# Designing an antibody Fv against a Clostridium DUF5659 domain-containing protein

Target sequence: MNNLNEKYYSVHSLMLANAITFITGLKPMKFDDVNREDKKVFSFEKTEELIEAMNILNEAKNKLRR

Starting Fv, with heavy chain (HC) and light chain (LC) each numbered sequentially: VH: QVQLVQSGAELKKPGASVKLSCKASGYTFTSYDMSWVKQATGQGLEWIGEINPETGAAYYNEKFKGRATLTADKSTSTAYMELRSLRSEDSAVYFCARQDEDGFFDIWGTGTTVTVSS VL: DIQMTQSPSSLSASVGDRVTITCKASDHVFMYLAWYQQKPGQAPRLLISGASVLDTGVPSRFSGSGTGKDYTLTISSLQPEDFATYYCQQSFSYPYTFGGGTKVEIK

Predicted structure:
């Protein structure tokens, strides 16, 4: 059993995962959620680039989708 | 009016089970996940888990996994939480809460008090 | 699990005061952060979602800010009806977790 939480952030939104890839070129690993069979998980490495992308995208989403 | 109406207070003995209900009205029941939250007297809030009422898929906080079961009945727009093997530390108010797409609880139920005593 | 640390645990303030409550996450929650108000004997009420988005019907004296791990709820001019307990909550990572709460009391 691997502890992916130490190396990866899990993104549960396909739209957000695609937006991250669009603005950064980073590509996630895609998994089925073991506990939520109706969901997928998109895992990205914990890097400064990913952290910055997440903050930019969610700040923009919150300002524009109000 | 969007609202979540919960079942009445429960008095239980240790080792028993309880099944709480949460009836939704005023919105499309199957369009939102439903979460359950525990608040022991004078304490903070603790997330128990969530269920997708359309599919029945559920996710549980590990602290409650194995004892809690979440279900939903689409035909009555009612969510249920069953808690087994009750102990005194399960004495609390239990809320259901409608969950938006980002995991925020925008509508809360009225709460059900569960008292577990010898 | 992501721990949410609220500060202070309680405060006393007067009507008209500016009140600031902070919430620090043990890992990034990327604005998946809500604030709730709870009065005795009542269910919590959503005030702010997405760290900074006011919920419908919430007075404009409430505001939220923050990014990454550090978040703030501000009440610009405290009113009598604002004496309550306030909780932050993250929804970025399972399990969803709440801060320990901040009780705002009349001075």
């Amino acid at each position: 059993m691997n502890n992916l939480n130490e190396k990866y952030y899990s993104v549960h939104s396909l739209m957000l995962a695609n937006a991250i890839t669009f603005i950064t070129g980073l590509k996630p690993m895609k998994f089925d959620d073991v506990n939520r069979e109706d969901k997928k998980v998109f895992s990205f490495e914990k890097t400064e680039e990913l952290i910055e992308a997440m903050n930019i995208l969610n700040e923009a989403k919150n300002k524009l989708r109000r | 009016q969007v609202q979540l109406v919960q079942s009445g207070a429960e008095l239980k003995k240790p080792g028993a089970s309880v099944k709480l209900s949460c009836k939704a009205s005023g919105y499309t029941f199957t369009s939102y996940d439903m979460s359950w939250v525990k608040q022991a007297t004078g304490q903070g809030l603790e997330w128990i888990g969530e269920i997708n009422p359309e599919t029945g898929a559920a996710y549980y906080n590990e602290k409650f996994k194995g004892r809690a079961t979440l279900t939903a009945d689409k035909s009555t727009s009612t969510a249920y939480m069953e808690l087994r093997s009750l102990r005194s530390e399960d004495s609390a108010v239990y809320f259901c809460a409608r969950q938006d797409e980002d995991g925020f609880f925008d509508i809360w139920g009225t709460g059900t008090t569960v008292t577990v005593s010898s | 699990d992501i721990q949410m640390t609220q500060s202070p645990s309680s405060l006393s303030a007067s009507v008209g005061d500016r009140v600031t409550i902070t919430c620090k996450a043990s890992d990034h929650v990327f604005m998946y952060l809500a604030w709730y108000q709870q009065k005795p004997g009542q269910a919590p009420r959503l005030l702010i979602s997405g760290a900074s988005v006011l919920d419908t019907g919430v007075p404009s004296r409430f505001s939220g800010s923050g990014t990454g791990k550090d978040y703030t709820l501000t009440i610009s001019s405290l009113q009598p009806e604002d004496f309550a307990t306030y909780y932050c909550q993250q929804s970025f990572s399972y399990p969803y977790t709440f801060g320990g709460g901040t009780k705002v009391e009349i001075k």

All structures and outcomes here are computed predictions, not laboratory measurements.

## Trial 1

How does LC Met31Thr affect affinity for the target?

Result: Predicted affinity decreases. Met31, in CDR-L1, rests against the target's helical Asn58 and Glu59. Threonine trades that packing for a hydrogen bond to target Asn62, and LC Val53 loses touch with target Arg66. A short polar side chain seems to cover this surface poorly.

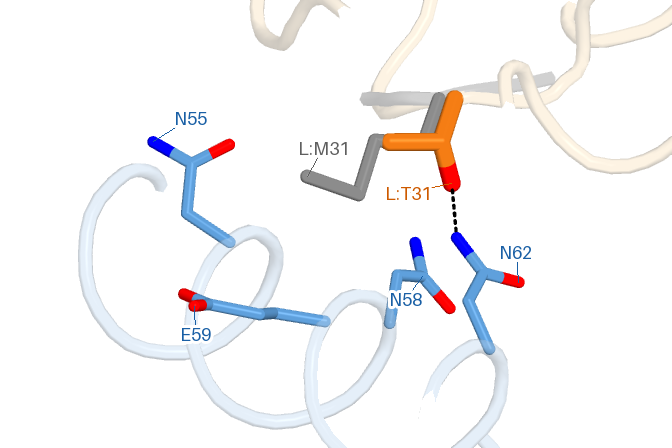
LC Met31Thr near target Asn55, Asn58, Glu59 and Asn62, with the old side chain gray, the new one orange and target residues blue. In every panel, a dashed line is a polar contact in that particular model; the text goes by what most predictions agree on, which may be fewer bonds.

## Trial 2

Is HC Ala58Asp/LC Phe92Tyr harmful or helpful to the complex?

Result: Helpful in the prediction, and the pair enters the working design. In CDR-L3, Phe92 packs against target Tyr9 and Met54. Tyrosine keeps Tyr9 and exchanges Met54 for Ser10, hydrogen-bonding to its backbone. HC residue 58 only grazes target Asn35 and Arg36, before and after, while HC Asp33 gains a salt bridge to target Lys39. The tyrosine hydroxyl is a plausible cause, but neither mutation is tested alone.

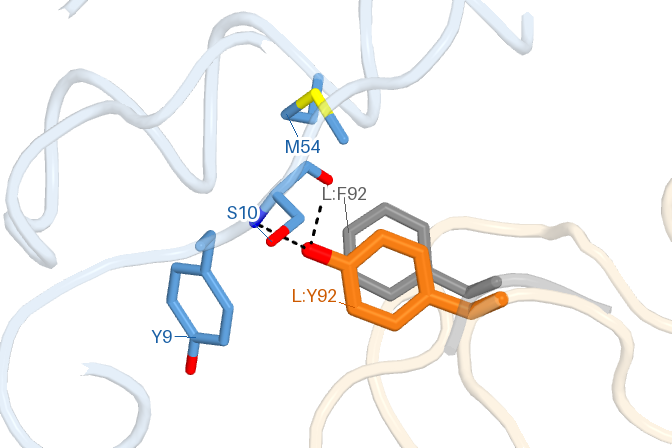
LC Phe92Tyr with target Tyr9, Ser10 and Met54.

## Trial 3

Should LC Met31Leu be considered a gain-of-binding variant?

Result: Yes, it gains predicted binding and is carried forward. Leucine keeps the contact with target Glu59 and moves from Asn58 to Asn55, while framework LC Thr67 gains a hydrogen bond to Glu59. Unlike threonine, leucine offers substantial nonpolar bulk, and it may settle more readily than flexible methionine.

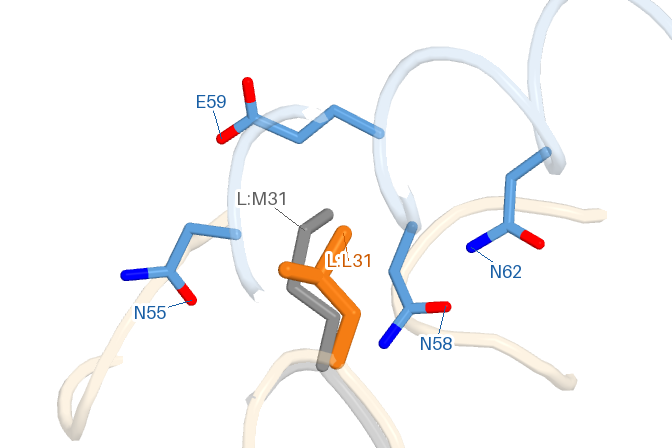
LC Met31Leu with target Asn55, Asn58, Glu59 and Asn62.

## Trial 4

What does LC Phe30Trp do to affinity?

Result: Predicted affinity falls sharply. Phe30, in CDR-L1, packs against target Tyr9, Ile51 and Met54, and its backbone hydrogen-bonds to Asn58. Tryptophan leaves Met54 and Asn58 for Lys46 as the binder shifts. The hydrogen bond from LC Asp27 to target Tyr9 breaks, as does the salt bridge from HC Asp102 to target Lys61. The larger ring probably does not fit.

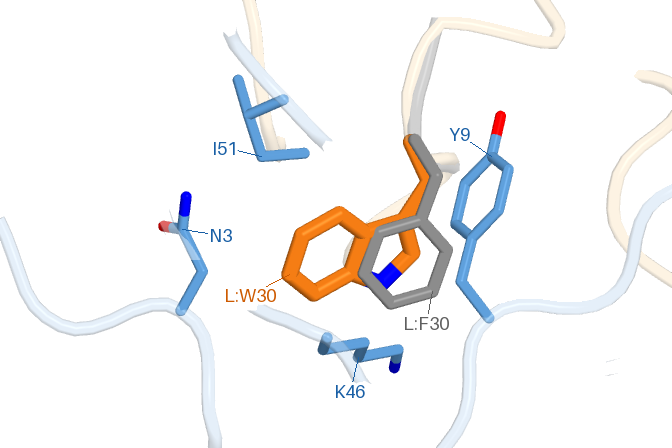
LC Phe30Trp with target Asn3, Tyr9, Lys46 and Ile51, the old binder overlaid on the new pose.

## Trial 5

Does HC Thr55Asp help or harm the complex?

Result: It is predicted to harm it. Thr55, in CDR-H2, hydrogen-bonds to target Asp38, whereas aspartate makes no lasting contact. HC Asn52 and Ala57 also let go of Asp38, suggesting that repulsion between the two acids loosens the loop.

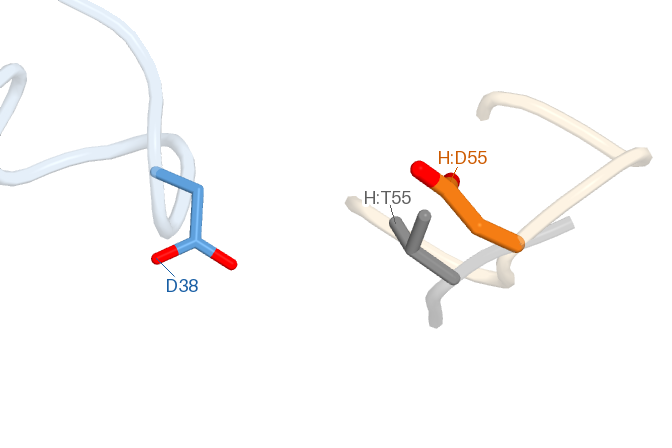
HC Thr55Asp with target Asp38.

## Trial 6

Is LC Ser49Asn/Tyr92Ile a gain-of-binding variant?

Result: No, it loses much predicted binding. Framework residue 49 makes no stable contact in either form. Ile92 still touches target Tyr9 but gives up both the packing and the hydrogen bond at Ser10, and LC Asp27 loses its bond to Tyr9. Removing the tyrosine is the likelier cause, though the pairing leaves that unproven.

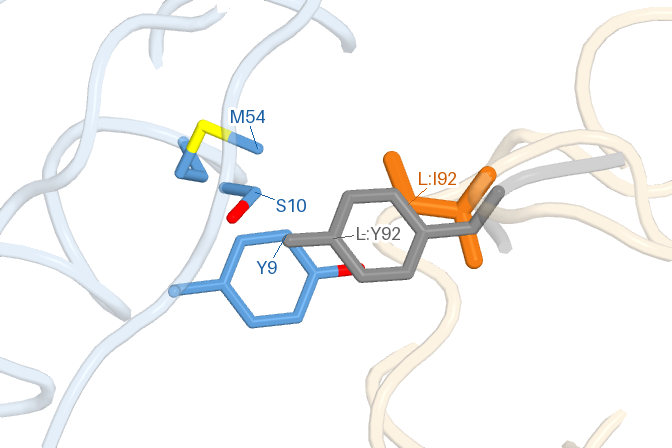
LC Tyr92Ile with target Tyr9, Ser10 and Met54.

## Trial 7

How does affinity respond to HC Tyr59Trp?

Result: Predicted affinity decreases. Tyr59, in CDR-H2, lies against the target's loop residues Asn35 and Arg36. Tryptophan keeps both and adds a hydrogen bond to Asn35, but LC Gly68 loses its backbone bond to target Asn55. The local contacts do not explain the decline.

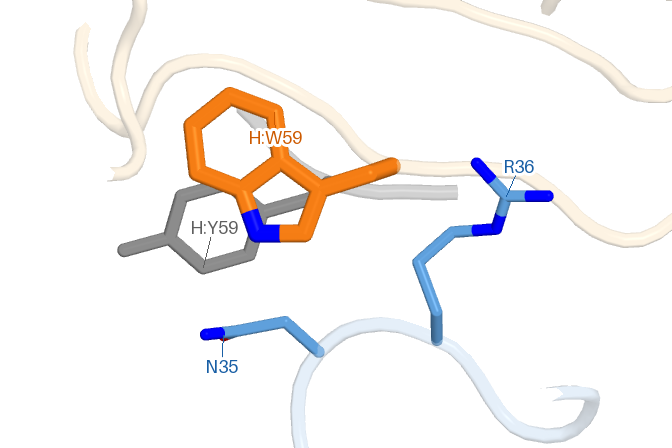
HC Tyr59Trp with target Asn35 and Arg36.

## Trial 8

Is HC Tyr59Asn harmful or helpful?

Result: Helpful in the prediction, so it joins the working design. Asparagine retains the packing against target Asn35 and Arg36, while HC Glu50 now packs against Arg36 and HC Ala57 against target Glu37. Given the tryptophan result, a smaller polar residue may let the two loops nestle closer.

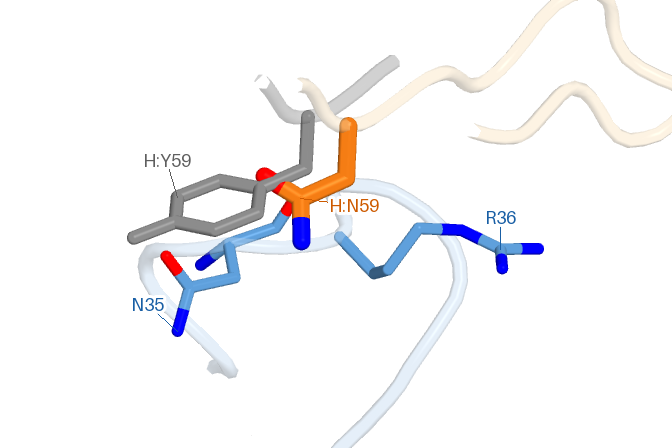
HC Tyr59Asn with target Asn35 and Arg36.

## Trial 9

Does LC Tyr94Glu count as a gain of binding?

Result: No, predicted binding weakens. Tyr94, in CDR-L3, packs against target Asn35 and Arg36 in the working design. Glutamate merely brushes Asn35 and forms no salt bridge with Arg36, and HC Thr55 loses its bond to target Asp38. The ring's broad surface appears more useful here than a negative charge.

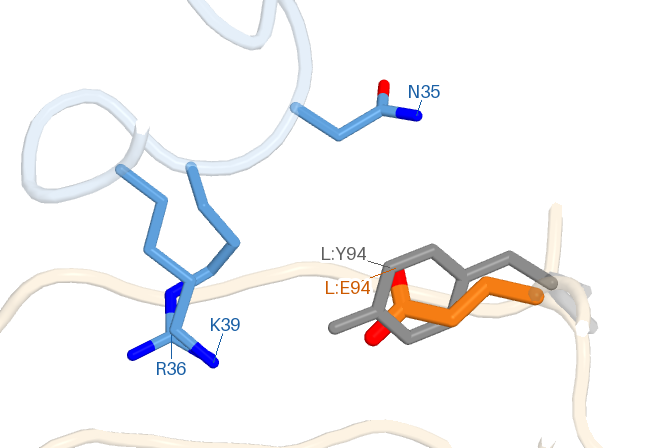
LC Tyr94Glu with target Asn35, Arg36 and Lys39.

## Trial 10

What is the effect of LC Phe30Thr on affinity?

Result: Predicted affinity drops steeply. Threonine keeps all of phenylalanine's partners and adds a hydrogen bond to target Tyr9, while LC Asp27 loses its own bond to that residue. These contacts hardly account for so large a drop, but threonine probably fills the hydrophobic patch much less completely.

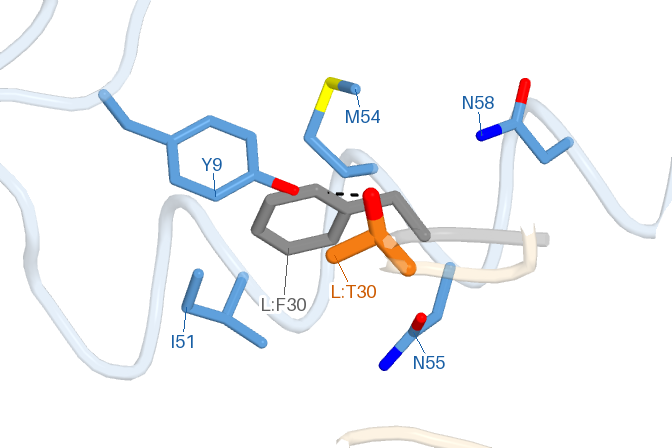
LC Phe30Thr with target Tyr9, Ile51, Met54, Asn55 and Asn58.

## Trial 11

Is LC His28Trp good or bad for the complex?

Result: Very harmful, as modelled. His28, in CDR-L1, packs against target Tyr9 and Ile51. Tryptophan only skims Tyr9 and Lys46, the binder moves, and LC Asp27 again loses its hydrogen bond. There seems to be too little room for a double ring.

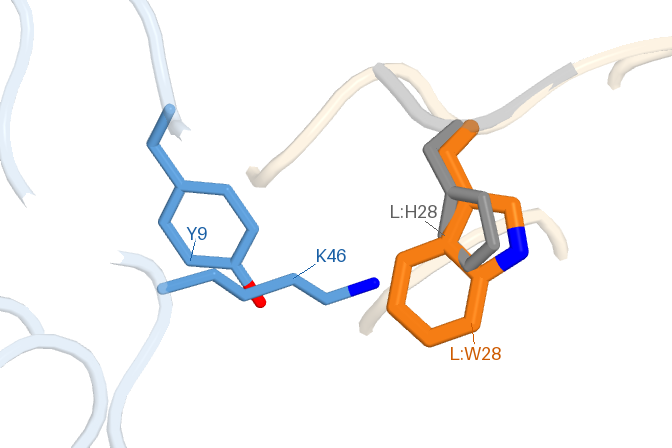
LC His28Trp with target Tyr9 and Lys46, the old binder overlaid on the new pose.

## Trial 12

Should LC Val53Phe be considered a gain-of-binding variant?

Result: No, it loses predicted binding. Val53, in CDR-L2, touches target Asn62 and Arg66, but phenylalanine keeps only Arg66. Compact valine may sit better against the end of the helix.

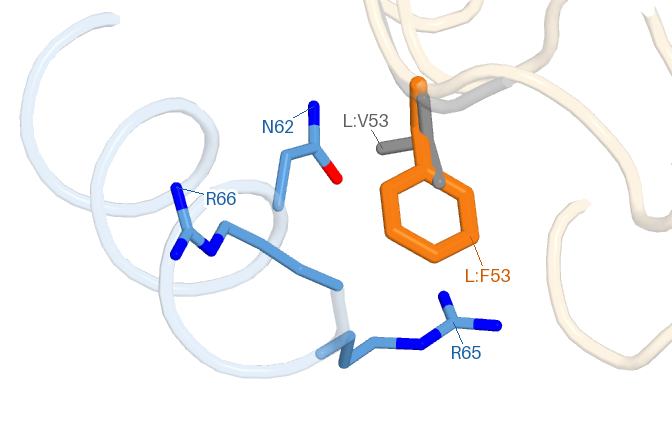
LC Val53Phe with target Asn62, Arg65 and Arg66.

## Trial 13

How does LC Gly50Ala affect affinity?

Result: There is no discernible predicted effect, and glycine stays. This CDR-L2 residue hydrogen-bonds to target Asn62 through its backbone, which alanine does equally well. LC Leu31 picks up target Asn58 without evident benefit.

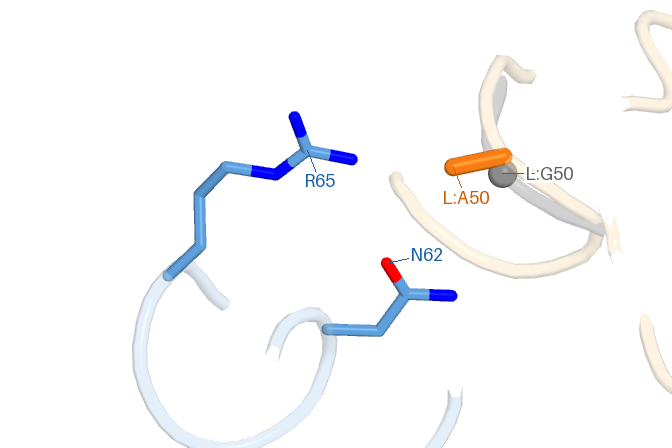
LC Gly50Ala with target Asn62 and Arg65.

## Trial 14

Is LC Gly50Pro harmful or helpful?

Result: Neither; it is predicted to be roughly neutral. The backbone bond to target Asn62 survives proline's rigid ring. LC Leu31 gains target Asn58 while HC Asp102 loses its salt bridge to target Lys61, with little net effect.

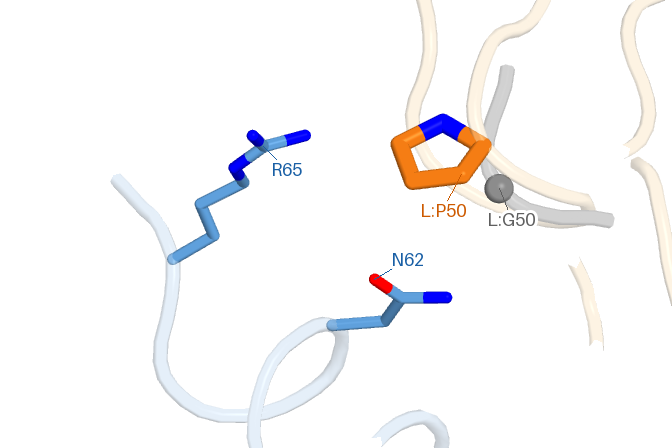
LC Gly50Pro with target Asn62 and Arg65.

## Trial 15

Is LC Phe30Asn a gain-of-binding variant?

Result: No, the predicted loss is large. Asparagine hydrogen-bonds to target Lys46 and, through its backbone, to Tyr9, but abandons Ile51 and Met54 as the binder shifts. LC Asp27 and His28 both lose contacts with Tyr9. Polar bonds apparently cannot replace the ring's hydrophobic packing.

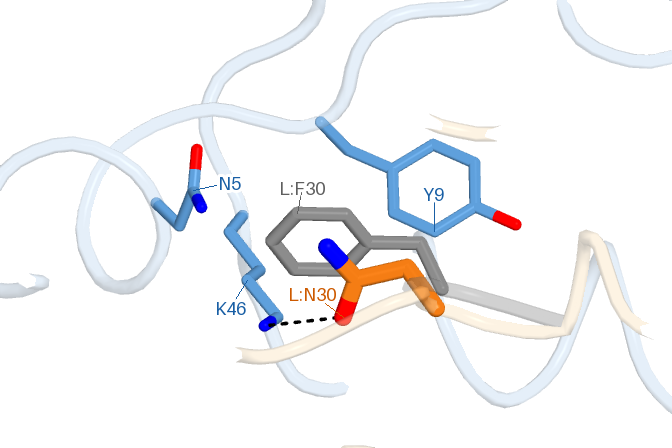
LC Phe30Asn with target Asn5, Tyr9 and Lys46, the old binder overlaid on the new pose.

## Trial 16

What does LC Gly50Asn do to affinity?

Result: Predicted affinity is essentially unchanged. The backbone bond to target Asn62 persists, with the same neighboring gain and loss as for proline. Since the contact uses the main chain, the side chain seems to matter little.

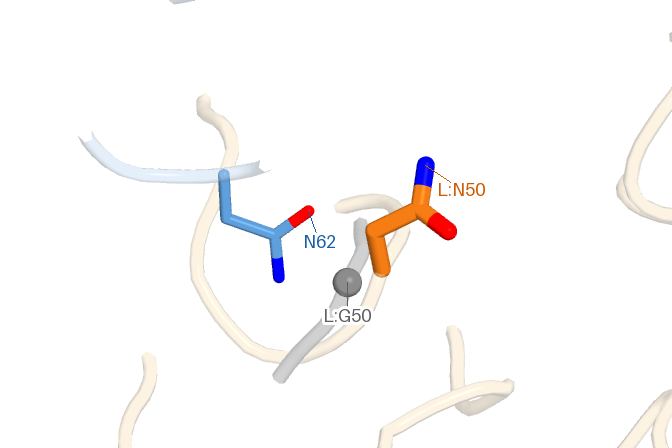
LC Gly50Asn with target Asn62.

## Trial 17

Does LC Phe30Ile help or harm the complex?

Result: It is predicted to do great harm. Isoleucine packs against target Tyr9 and Lys46 in a shifted pose, losing Ile51, Met54 and Asn58, and LC Asp27 releases Tyr9. Hydrophobicity alone is evidently not enough: taken together, the substitutions here suggest a need for phenylalanine's size and flat shape.

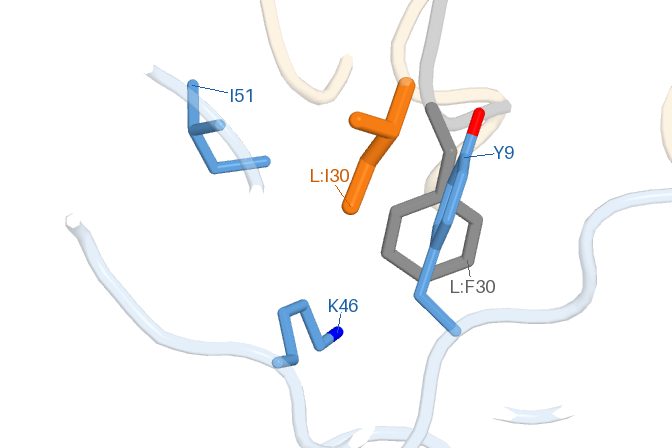
LC Phe30Ile with target Tyr9, Lys46 and Ile51, the old binder overlaid on the new pose.

## Trial 18

Should LC Leu31Phe be considered a gain-of-binding variant?

Result: No, predicted binding is about the same, and leucine stays. Phenylalanine keeps target Asn55 and Glu59 and adds Asn58. This position appears to accept either sizable nonpolar side chain.

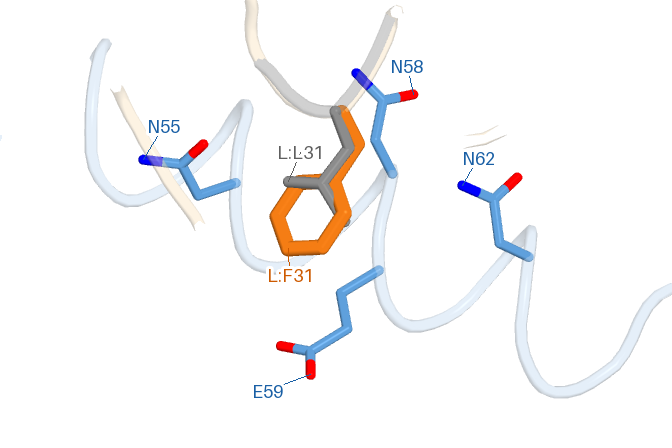
LC Leu31Phe with target Asn55, Asn58, Glu59 and Asn62.

## The best design and what the target favors

The best design carries HC Ala58Asp/Tyr59Asn and LC Met31Leu/Phe92Tyr. It is predicted to bind far better than the start, with a confidently modelled interface.

Final sequence: VH: QVQLVQSGAELKKPGASVKLSCKASGYTFTSYDMSWVKQATGQGLEWIGEINPETGADNYNEKFKGRATLTADKSTSTAYMELRSLRSEDSAVYFCARQDEDGFFDIWGTGTTVTVSS VL: DIQMTQSPSSLSASVGDRVTITCKASDHVFLYLAWYQQKPGQAPRLLISGASVLDTGVPSRFSGSGTGKDYTLTISSLQPEDFATYYCQQSYSYPYTFGGGTKVEIK

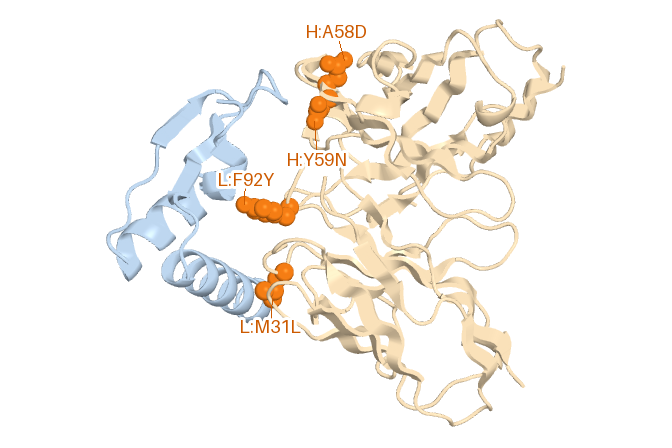
The final complex, with the target pale blue, the binder pale orange and side chains that differ from the start as orange spheres.

The predictions favor a close fit around target Tyr9, Ile51 and Met54: phenylalanine at LC 30, histidine rather than tryptophan at LC 28, and probably tyrosine at LC 92 to reach the backbone of target Ser10. Every large predicted loss also breaks the hydrogen bond between LC Asp27 and target Tyr9, so that bond may signal a well-seated binder.

Along the target's helix, they favor leucine or phenylalanine at LC 31 and compact valine at LC 53, while LC 50 tolerates varied side chains. At the target's Asn35 to Asp38 loop, they favor small, polar asparagine at HC 59, tyrosine at LC 94 and an uncharged hydrogen-bonding partner at HC 55, alongside the salt bridges from HC Asp33 and Glu50 to target Arg36.

They disfavor an acid facing target Asp38, oversized rings at LC 28, 30 and 53 or HC 59, and giving up good packing for an extra hydrogen bond.